The target is the regulatory protein RecX from Clostridium.

Target sequence: MDNNKLYKAIIEVNTKGSLQKQAKKLYDKERLYKKLTATYNKEIQEIDDDELLTDLYLMRKKYKIRLDHIKNKMCYLNKRIIDTLDVIEEYVDVDMFCELFEVEEYDEEDNYYGNILSSASKIGHVCRTGLIYNEKLVKEIIEEDRVM

Starting binder sequence: SEEAIREVERLIRLVEDEGVPITKELVDEVRRLVKEAAYIATSKEAFRKLFAIYFVLFVVRKGRLTEEQRREGLLRAARILLEERRKMAQ

A model of the two together, with the target as the first chain:
């Protein structure tokens, strides 16, 4: 079992302005370019002047191209995040994963998947913002590796 | 896209209507469909949901669960996947 791959995957998810910071930056850009595209769409519907329409079409095309580039980068980032989860699950069972990512299981059967789904949704959010993991456990694993 | 929707609908019918066992192979098939959708999800909300059900399916596959619990988890994940795929097609 390759513990170095597990630690790299956990670290990439949670540190160094990595996947999480990149995702936030892309979502902020997407929001901006969607607003600009919508603004130009609205102006195009309201204007009769052919010369102004030409300029508006060019500006809309510019921001549509930028949105396509952002979409491609998001797909690439999504793939990296999911593939990181694939790496983690090779080395951990469900109990260890829940401990590492502070996922709580409730004792009520009706809520079992509700709690797992809610906690996993938070993990997906954390993968993009870098805010939640079991920092103490990760530090203990790293400290054990450093004892010489 | 429409092919992905039909495949998820077929899997739901197999489990819900025909009562097929929740095998490792069935779970892996649904996990693949979730992964494919997650790769192309451009909405923040869509990706969060797809990531969450991908993890639910990890629990279904490896957790110490009864068959009824496995069925519940798989169906819950598949229904969320179906909803997200339908949004993508609009």
């Amino acid at each position: 079992m390759d513990n170095n791959k597990l630690y790299k995957a956990i670290i990439e998810v949670n540190t160094k302005g990595s996947l999480q910071k990149q995702a936030k930056k892309l979502y902020d850009k997407e929001r901006l370019y969607k607003k600009l595209t919508a603004t130009y769409n609205k102006e195009i519907q309201e204007i009769d002047d052919d010369e102004l329409l030409t300029d508006l079409y060019l500006m809309r095309k510019k921001y549509k191209i930028r949105l396509d580039h952002i979409k491609n980068k998001m797909c690439y980032l999504n793939k990296r995040i999911i593939d990181t989860l694939d790496v983690i699950e090779e080395y951990v069972d469900v109990d260890m994963f829940c401990e590492l990512f502070e996922v709580e299981e409730y004792d009520e059967e009706d809520n079992y998947y509700g709690n797992i789904l809610s906690s996993a949704s938070k993990i997906g959010h954390v993968c993009r913002t870098g805010l939640i993991y079991n920092e103490k456990l990760v530090k203990e694993i790293i400290e054990e590796d450093r004892v010489m | 896209s429409e092919e992905a929707i039909r495949e998820v609908e077929r899997l739901i019918r197999l489990v819900e209507d025909e009562g097929v066992p929740i095998t490792k192979e069935l779970v892996d098939e649904v996990r693949r469909l979730v992964k494919e959708a997650a790769y192309i999800a451009t909405s923040k909300e869509a990706f969060r949901k797809l990531f969450a059900i991908y993890f639910v399916l990890f629990v279904v596959r490896k957790g110490r669960l009864t068959e009824e619990q496995r069925r519940e988890g798989l169906l819950r994940a598949a229904r969320i996947l179906l909803e997200e795929r339908r949004k993508m097609a609009q």

Nothing here is measured in a lab: the structures are predictions, and each effect is judged from the computed interface.

Trial 1 makes the binder mutations F51Q, F58I and G73R, and ranks about the same as the start. Glutamine gives up much of F51's hydrophobic packing, including target I81, L85 and I123, and I58 no longer reaches target V94. Meanwhile, the pose shifts, and R73 lies against target Y106 and Y112 and hydrogen-bonds to the backbone of target D107. These gains may offset the losses. The starting design remains the running best.

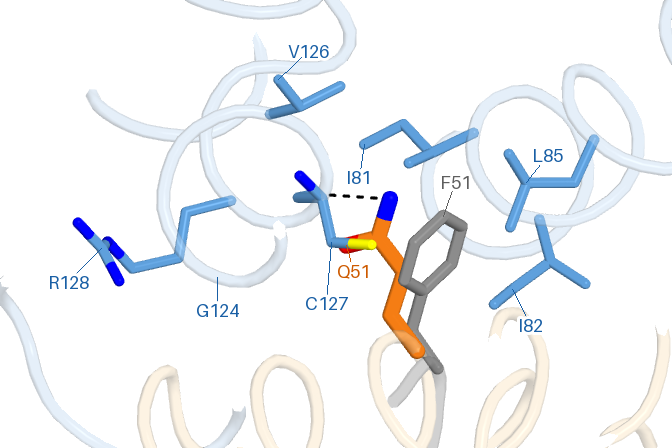
F51Q is shown with the old side chain in gray, the new one in orange, and target residues including I81, I82, L85 and C127 in blue. Dashes in these pictures mark polar contacts in a single prediction; some don't hold up in repeat predictions, and the text doesn't count them.

Trial 2, with Y54H and L57V, ranks better. In the binder's third helix, histidine keeps tyrosine's hydrogen bond to target D86 and its packing against I82, but loses target L85. Binder R31 switches its salt bridge from target E89 to D86. Position 57 has no lasting contact either way. A smaller polar ring may suit this partly charged site, though the two mutations cannot be separated. Both are carried forward in the new running best.

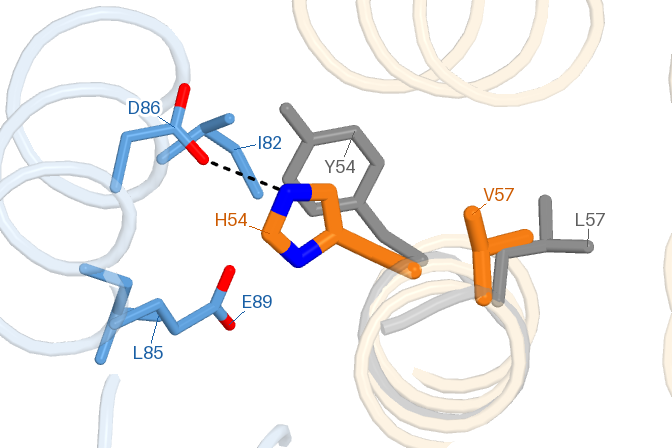
Y54H and L57V are shown with target I82, L85, D86 and E89.

Trial 3 pairs H54L with R76D and ranks far worse. No reliable pose emerges, so only the old contacts offer clues. Leucine cannot make H54's hydrogen bond to target D86, and aspartate lacks the long chain that R76, in the fourth helix, lays against target Y113 and L117. Either loss could matter.

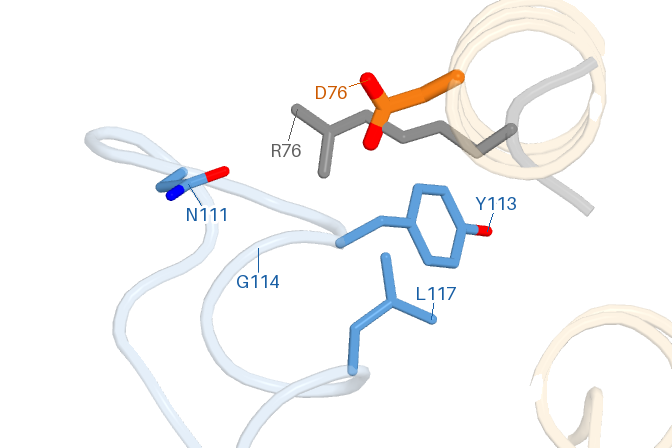
R76D is overlaid on the earlier design's pose, near target Y113 and L117.

Trial 4 changes two binder loop residues, S43A and L65I, and the ranking is far worse. S43 has no consistent target contact, L65 only grazes target Y113, and the variant cannot be placed with confidence. The contacts do not explain this result.

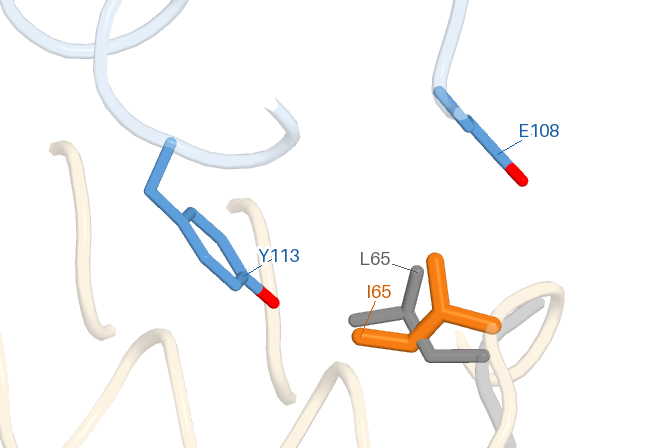
L65I is overlaid on the earlier design's pose, with target E108 and Y113.

In trial 5, A52N and G63R leave the ranking essentially unchanged. N52 hydrogen-bonds to target S121, while binder R48 loses that bond and sits near the like-charged target R128. The new loop arginine forms salt bridges with target D95 and E105 and a hydrogen bond to target Y112. Such polar contacts may only repay the cost of shedding water and ordering a flexible side chain. Neither mutation is kept.

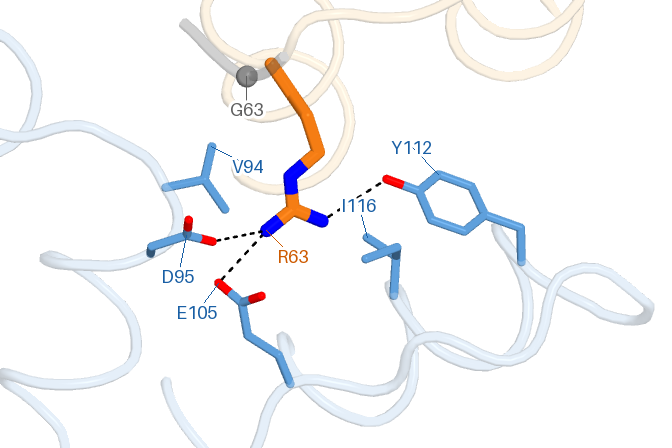
G63R is shown among target V94, D95, E105 and Y112.

Trial 6 combines A38L, F47Q and F51V, and ranks worse. L38 keeps alanine's contacts, and Q47 trades packing against target I81 and I82 for hydrogen bonds to target N78 and R128. Where F51 spans target I81, L85, I123, G124 and C127, valine reaches only G124. Removing two neighboring rings together may leave this hydrophobic patch too thinly covered.

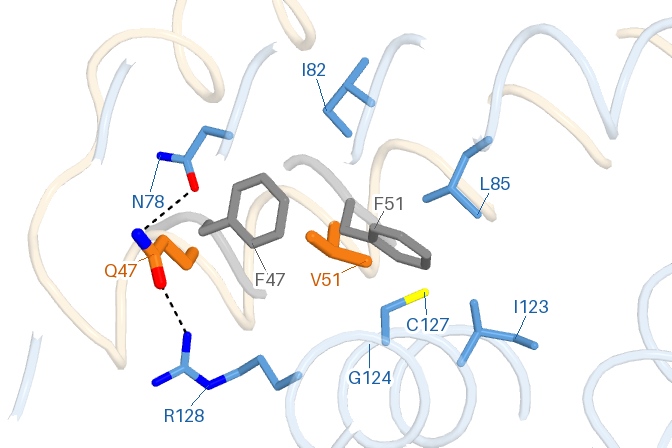
F51V and F47Q are shown with target N78, I82, L85, G124 and R128.

With F58L and R61W, trial 7 ranks worse. Leucine still meets target E89 and F97 but falls short of V94. Tryptophan gives up R61's salt bridge to target E89 and finds no lasting partner. Lost packing, lost charge pairing or both could be responsible.

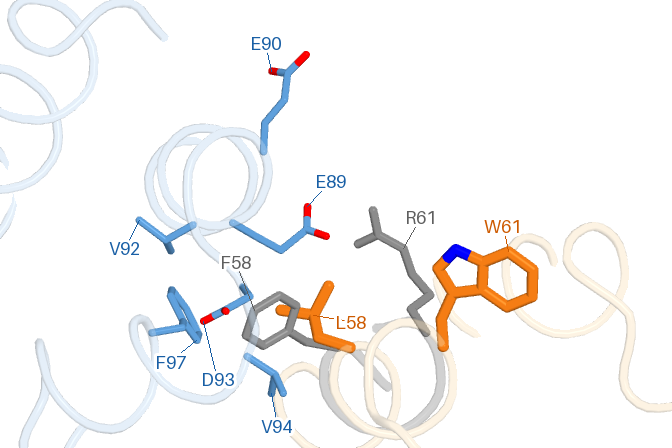
F58L and R61W appear beside target E89, E90, V94 and F97.

Trial 8 introduces F55Y and R70W, and the design comes out worse. Y55 keeps target F97 but exchanges I116 and A120 for I123, and binder V56 and Q69 lose their contacts with target Y113. Position 70 makes little contact in either form. The added hydroxyl may fit poorly in a nonpolar site and disturb nearby packing.

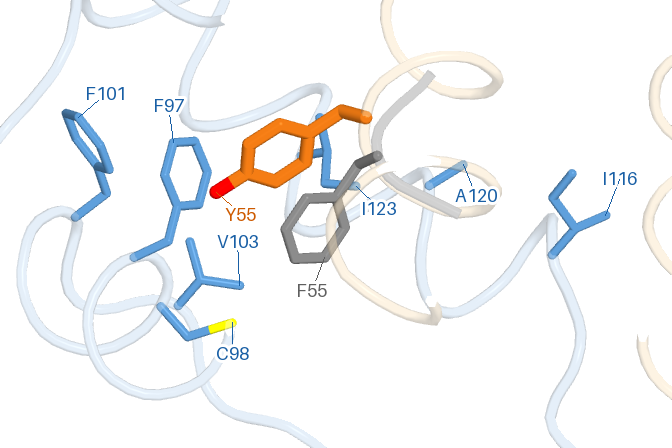
F55Y is shown with target F97, I116, A120 and I123.

Trial 9 makes R61E and K62P, and ranks far worse. The prediction offers no trustworthy pose. In the running best, R61 pairs with target E89, and K62 hydrogen-bonds to the backbone of target E89 and V92. Glutamate would face a like charge, while proline cannot donate those bonds and may distort the end of the helix.

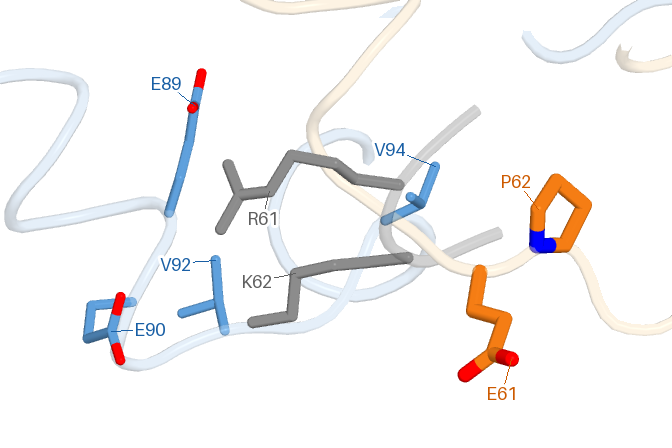
K62P and R61E are overlaid on the earlier design's pose, near target E89, E90 and V92.

In trial 10, F58V and E72W give a worse ranking. Like isoleucine and leucine before it, valine at 58 loses target V94. W72 rests against target Y113 as glutamate does, but binder R76 loses its own contact with that tyrosine. The shorter reach at 58 is a plausible contributor.

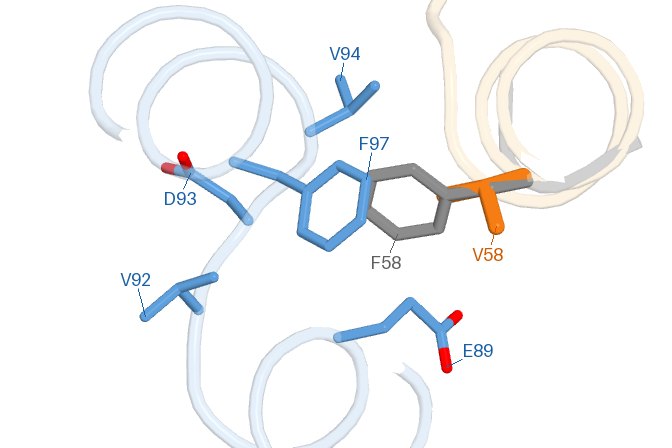
F58V is shown with target E89, V94 and F97.

Trial 11, with T42V and R76E, ranks about level with the running best and is not kept. V42 adds target M74 to the loop's contact with K71, while E76 retains target L117 and loses Y113. A small gain may balance a small loss. Tolerance of glutamate also suggests that negative charge at 76 does not by itself explain trial 3.

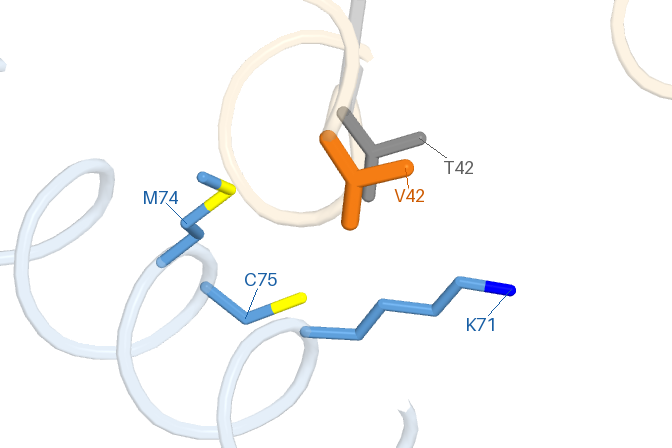
T42V appears beside target K71, M74 and C75.

Trial 12 brings in K35H and F51E, and the ranking hardly moves. In the second helix, H35 replaces a salt bridge to target D86 with a hydrogen bond. E51 only brushes the hydrophobic patch that phenylalanine covers. The contacts do not explain why this costs so little, but the result warns against treating F51 as indispensable. The running best stands.

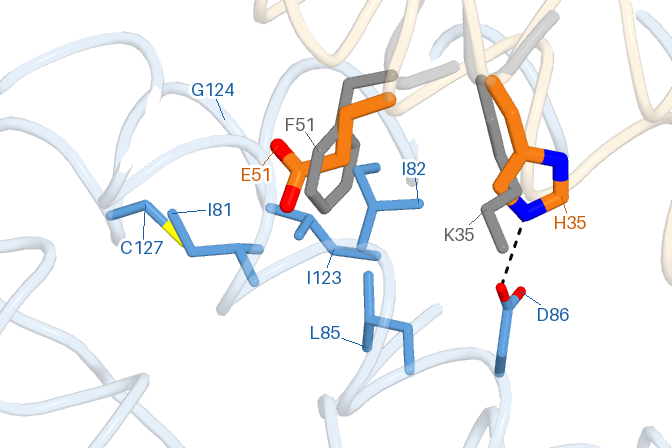
F51E and K35H are shown with target I81, I82, L85, D86 and C127.

Trial 13 pairs R48L with K62Y and ranks worse. Leucine lies against target G124 and H125 but loses arginine's hydrogen bond to target S121. Tyrosine drops K62's bonds to the target backbone and merely skims V94. Since the R48 bond also disappears in trials 5 and 12 without an overall penalty, position 62 is the likelier cause.

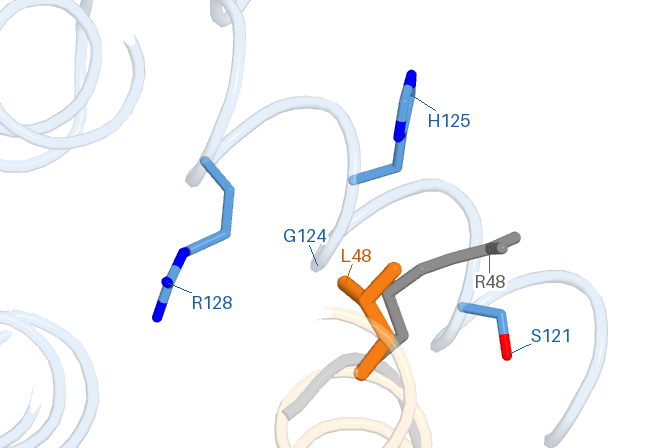
R48L is shown near target S121, G124, H125 and R128.

F51M and F58I, in trial 14, rank worse. Methionine covers a smaller patch than the ring, touching target I82, L85 and G124, and I58 again misses target V94. Reduced packing at either site could explain this. F58I also appears in the neutral trial 1, where the contacts of binder R73 may compensate.

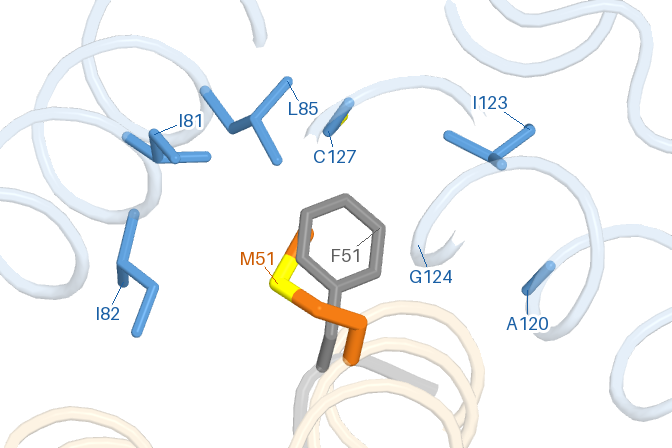
F51M is shown among target I81, I82, L85, G124 and C127.

Trial 15 makes I53V and F58Y, with no appreciable change in rank. Position 53 loses only a faint contact with target L117. Y58 preserves the packing against target E89, V94 and F97, and adds hydrogen bonds to the backbone of target V92, D93 and V94. This suggests that the ring matters more than the extra bonds. Neither mutation is carried forward.

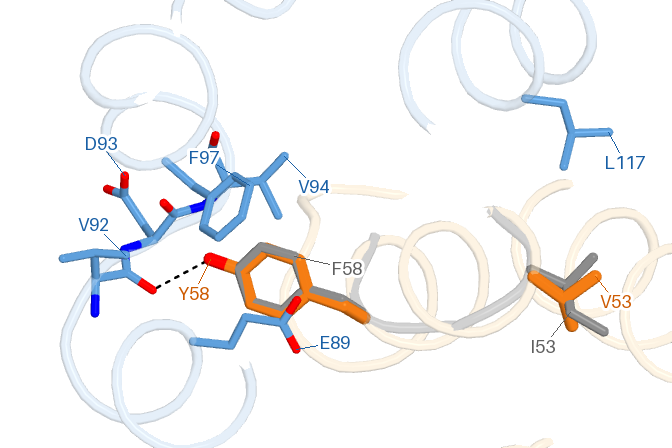
F58Y and I53V appear with target E89, V92, D93, V94, F97 and L117.

In trial 16, the design with K62L and R76L ranks worse. L62 cannot donate lysine's hydrogen bonds to the backbone of target E89 and V92, and L76 keeps target Y113 but loses L117. Together with the proline and tyrosine variants, this points toward a need for lysine's amino group at 62, although no trial changes it alone.

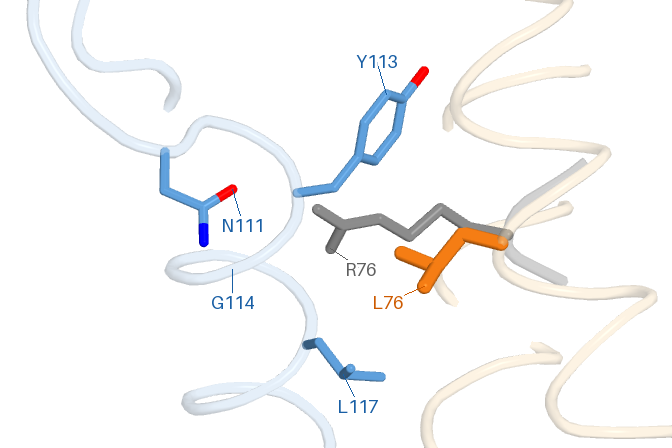
R76L is shown with target N111, Y113, G114 and L117.

Trial 17 combines F47Q, A52S and L65M, and ranks better. Q47 hydrogen-bonds to target Y27, N78 and R128, S52 adds a hydrogen bond to the backbone of target A120, and M65 has no lasting contact. Binder F51 loses target I123 but picks up N78 and I82, both former partners of F47. Unlike in trial 6, a ring remains to cover that surface, which may let glutamine's polar bonds pay off. No mutation can be credited alone, and all three enter the running best.

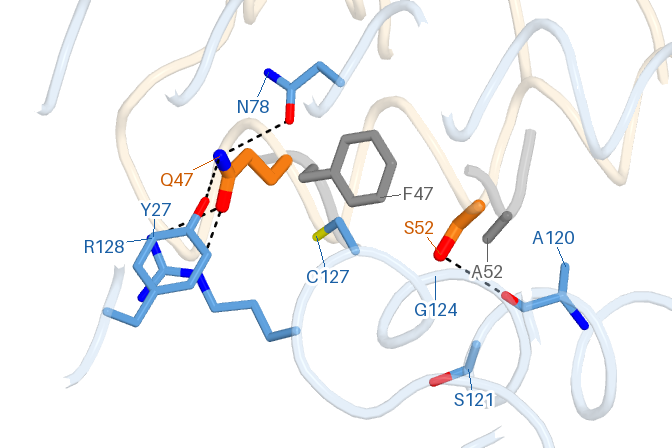
F47Q and A52S are shown with target Y27, N78, A120 and R128.

Trial 18 applies T42P, S52A and H54L, and ranks far worse. With proline, loop position 42 leaves target K71 and M74, and the backbone hydrogen bond of binder A41 moves from target N78 to Y27. A52 and L54 still touch target A120 and I82, but lose their hydrogen bonds to target A120 and D86. The displaced loop and the missing bonds may all contribute, and the mutations are discarded.

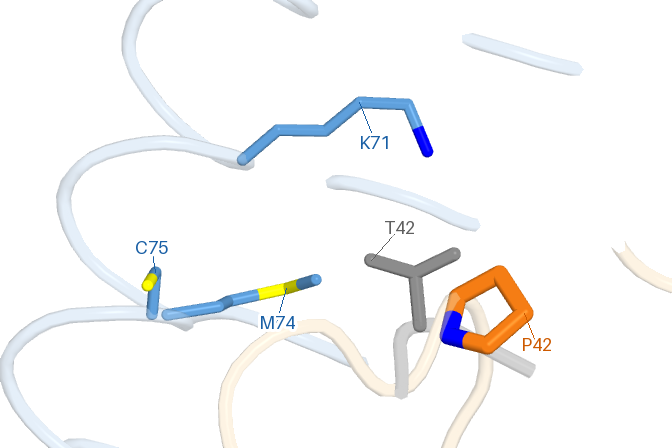
T42P is shown with target K71, M74 and C75.

The best design overall comes from trial 17 and carries F47Q, A52S, Y54H, L57V and L65M. It ranks far better than the start, and its interface is predicted with confidence.

Final binder sequence: SEEAIREVERLIRLVEDEGVPITKELVDEVRRLVKEAAYIATSKEAQRKLFSIHFVVFVVRKGRMTEEQRREGLLRAARILLEERRKMAQ

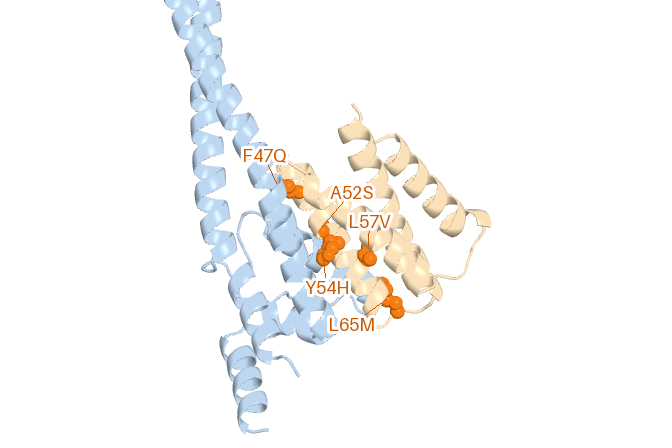
The final complex is shown with the target in pale blue, the binder in pale orange, and side chains that differ from the start as orange spheres.

The predictions favor a binder whose third helix presents aromatic rings alongside well-placed polar groups. Position 58 does best with phenylalanine or tyrosine, which reach target V94, and position 55 with phenylalanine against target F97 and A120. F51 covers the patch around target I81 and L85. It is sometimes replaceable, but may matter more when position 47 is glutamine.

Among polar groups, the favored combination is Q47 facing target Y27, N78 and R128, S52 at the backbone of target A120, H54 bonding to target D86, and K62 at the backbone of target E89 and V92. From the second helix, binder R31, K35 and Y39 engage the target's acidic D83, D86 and E90, while binder R61 adds positive charge beside E90.

The predictions generally disfavor designs with aliphatic residues at 58, leucine at 54, tyrosine at 55, replacements for K62, or proline at 42, although each of these lessons comes from mutations made in combination. Extra polar contacts do not reliably improve the ranking, so the predictions favor adding them while preserving the existing packing and hydrogen bonds.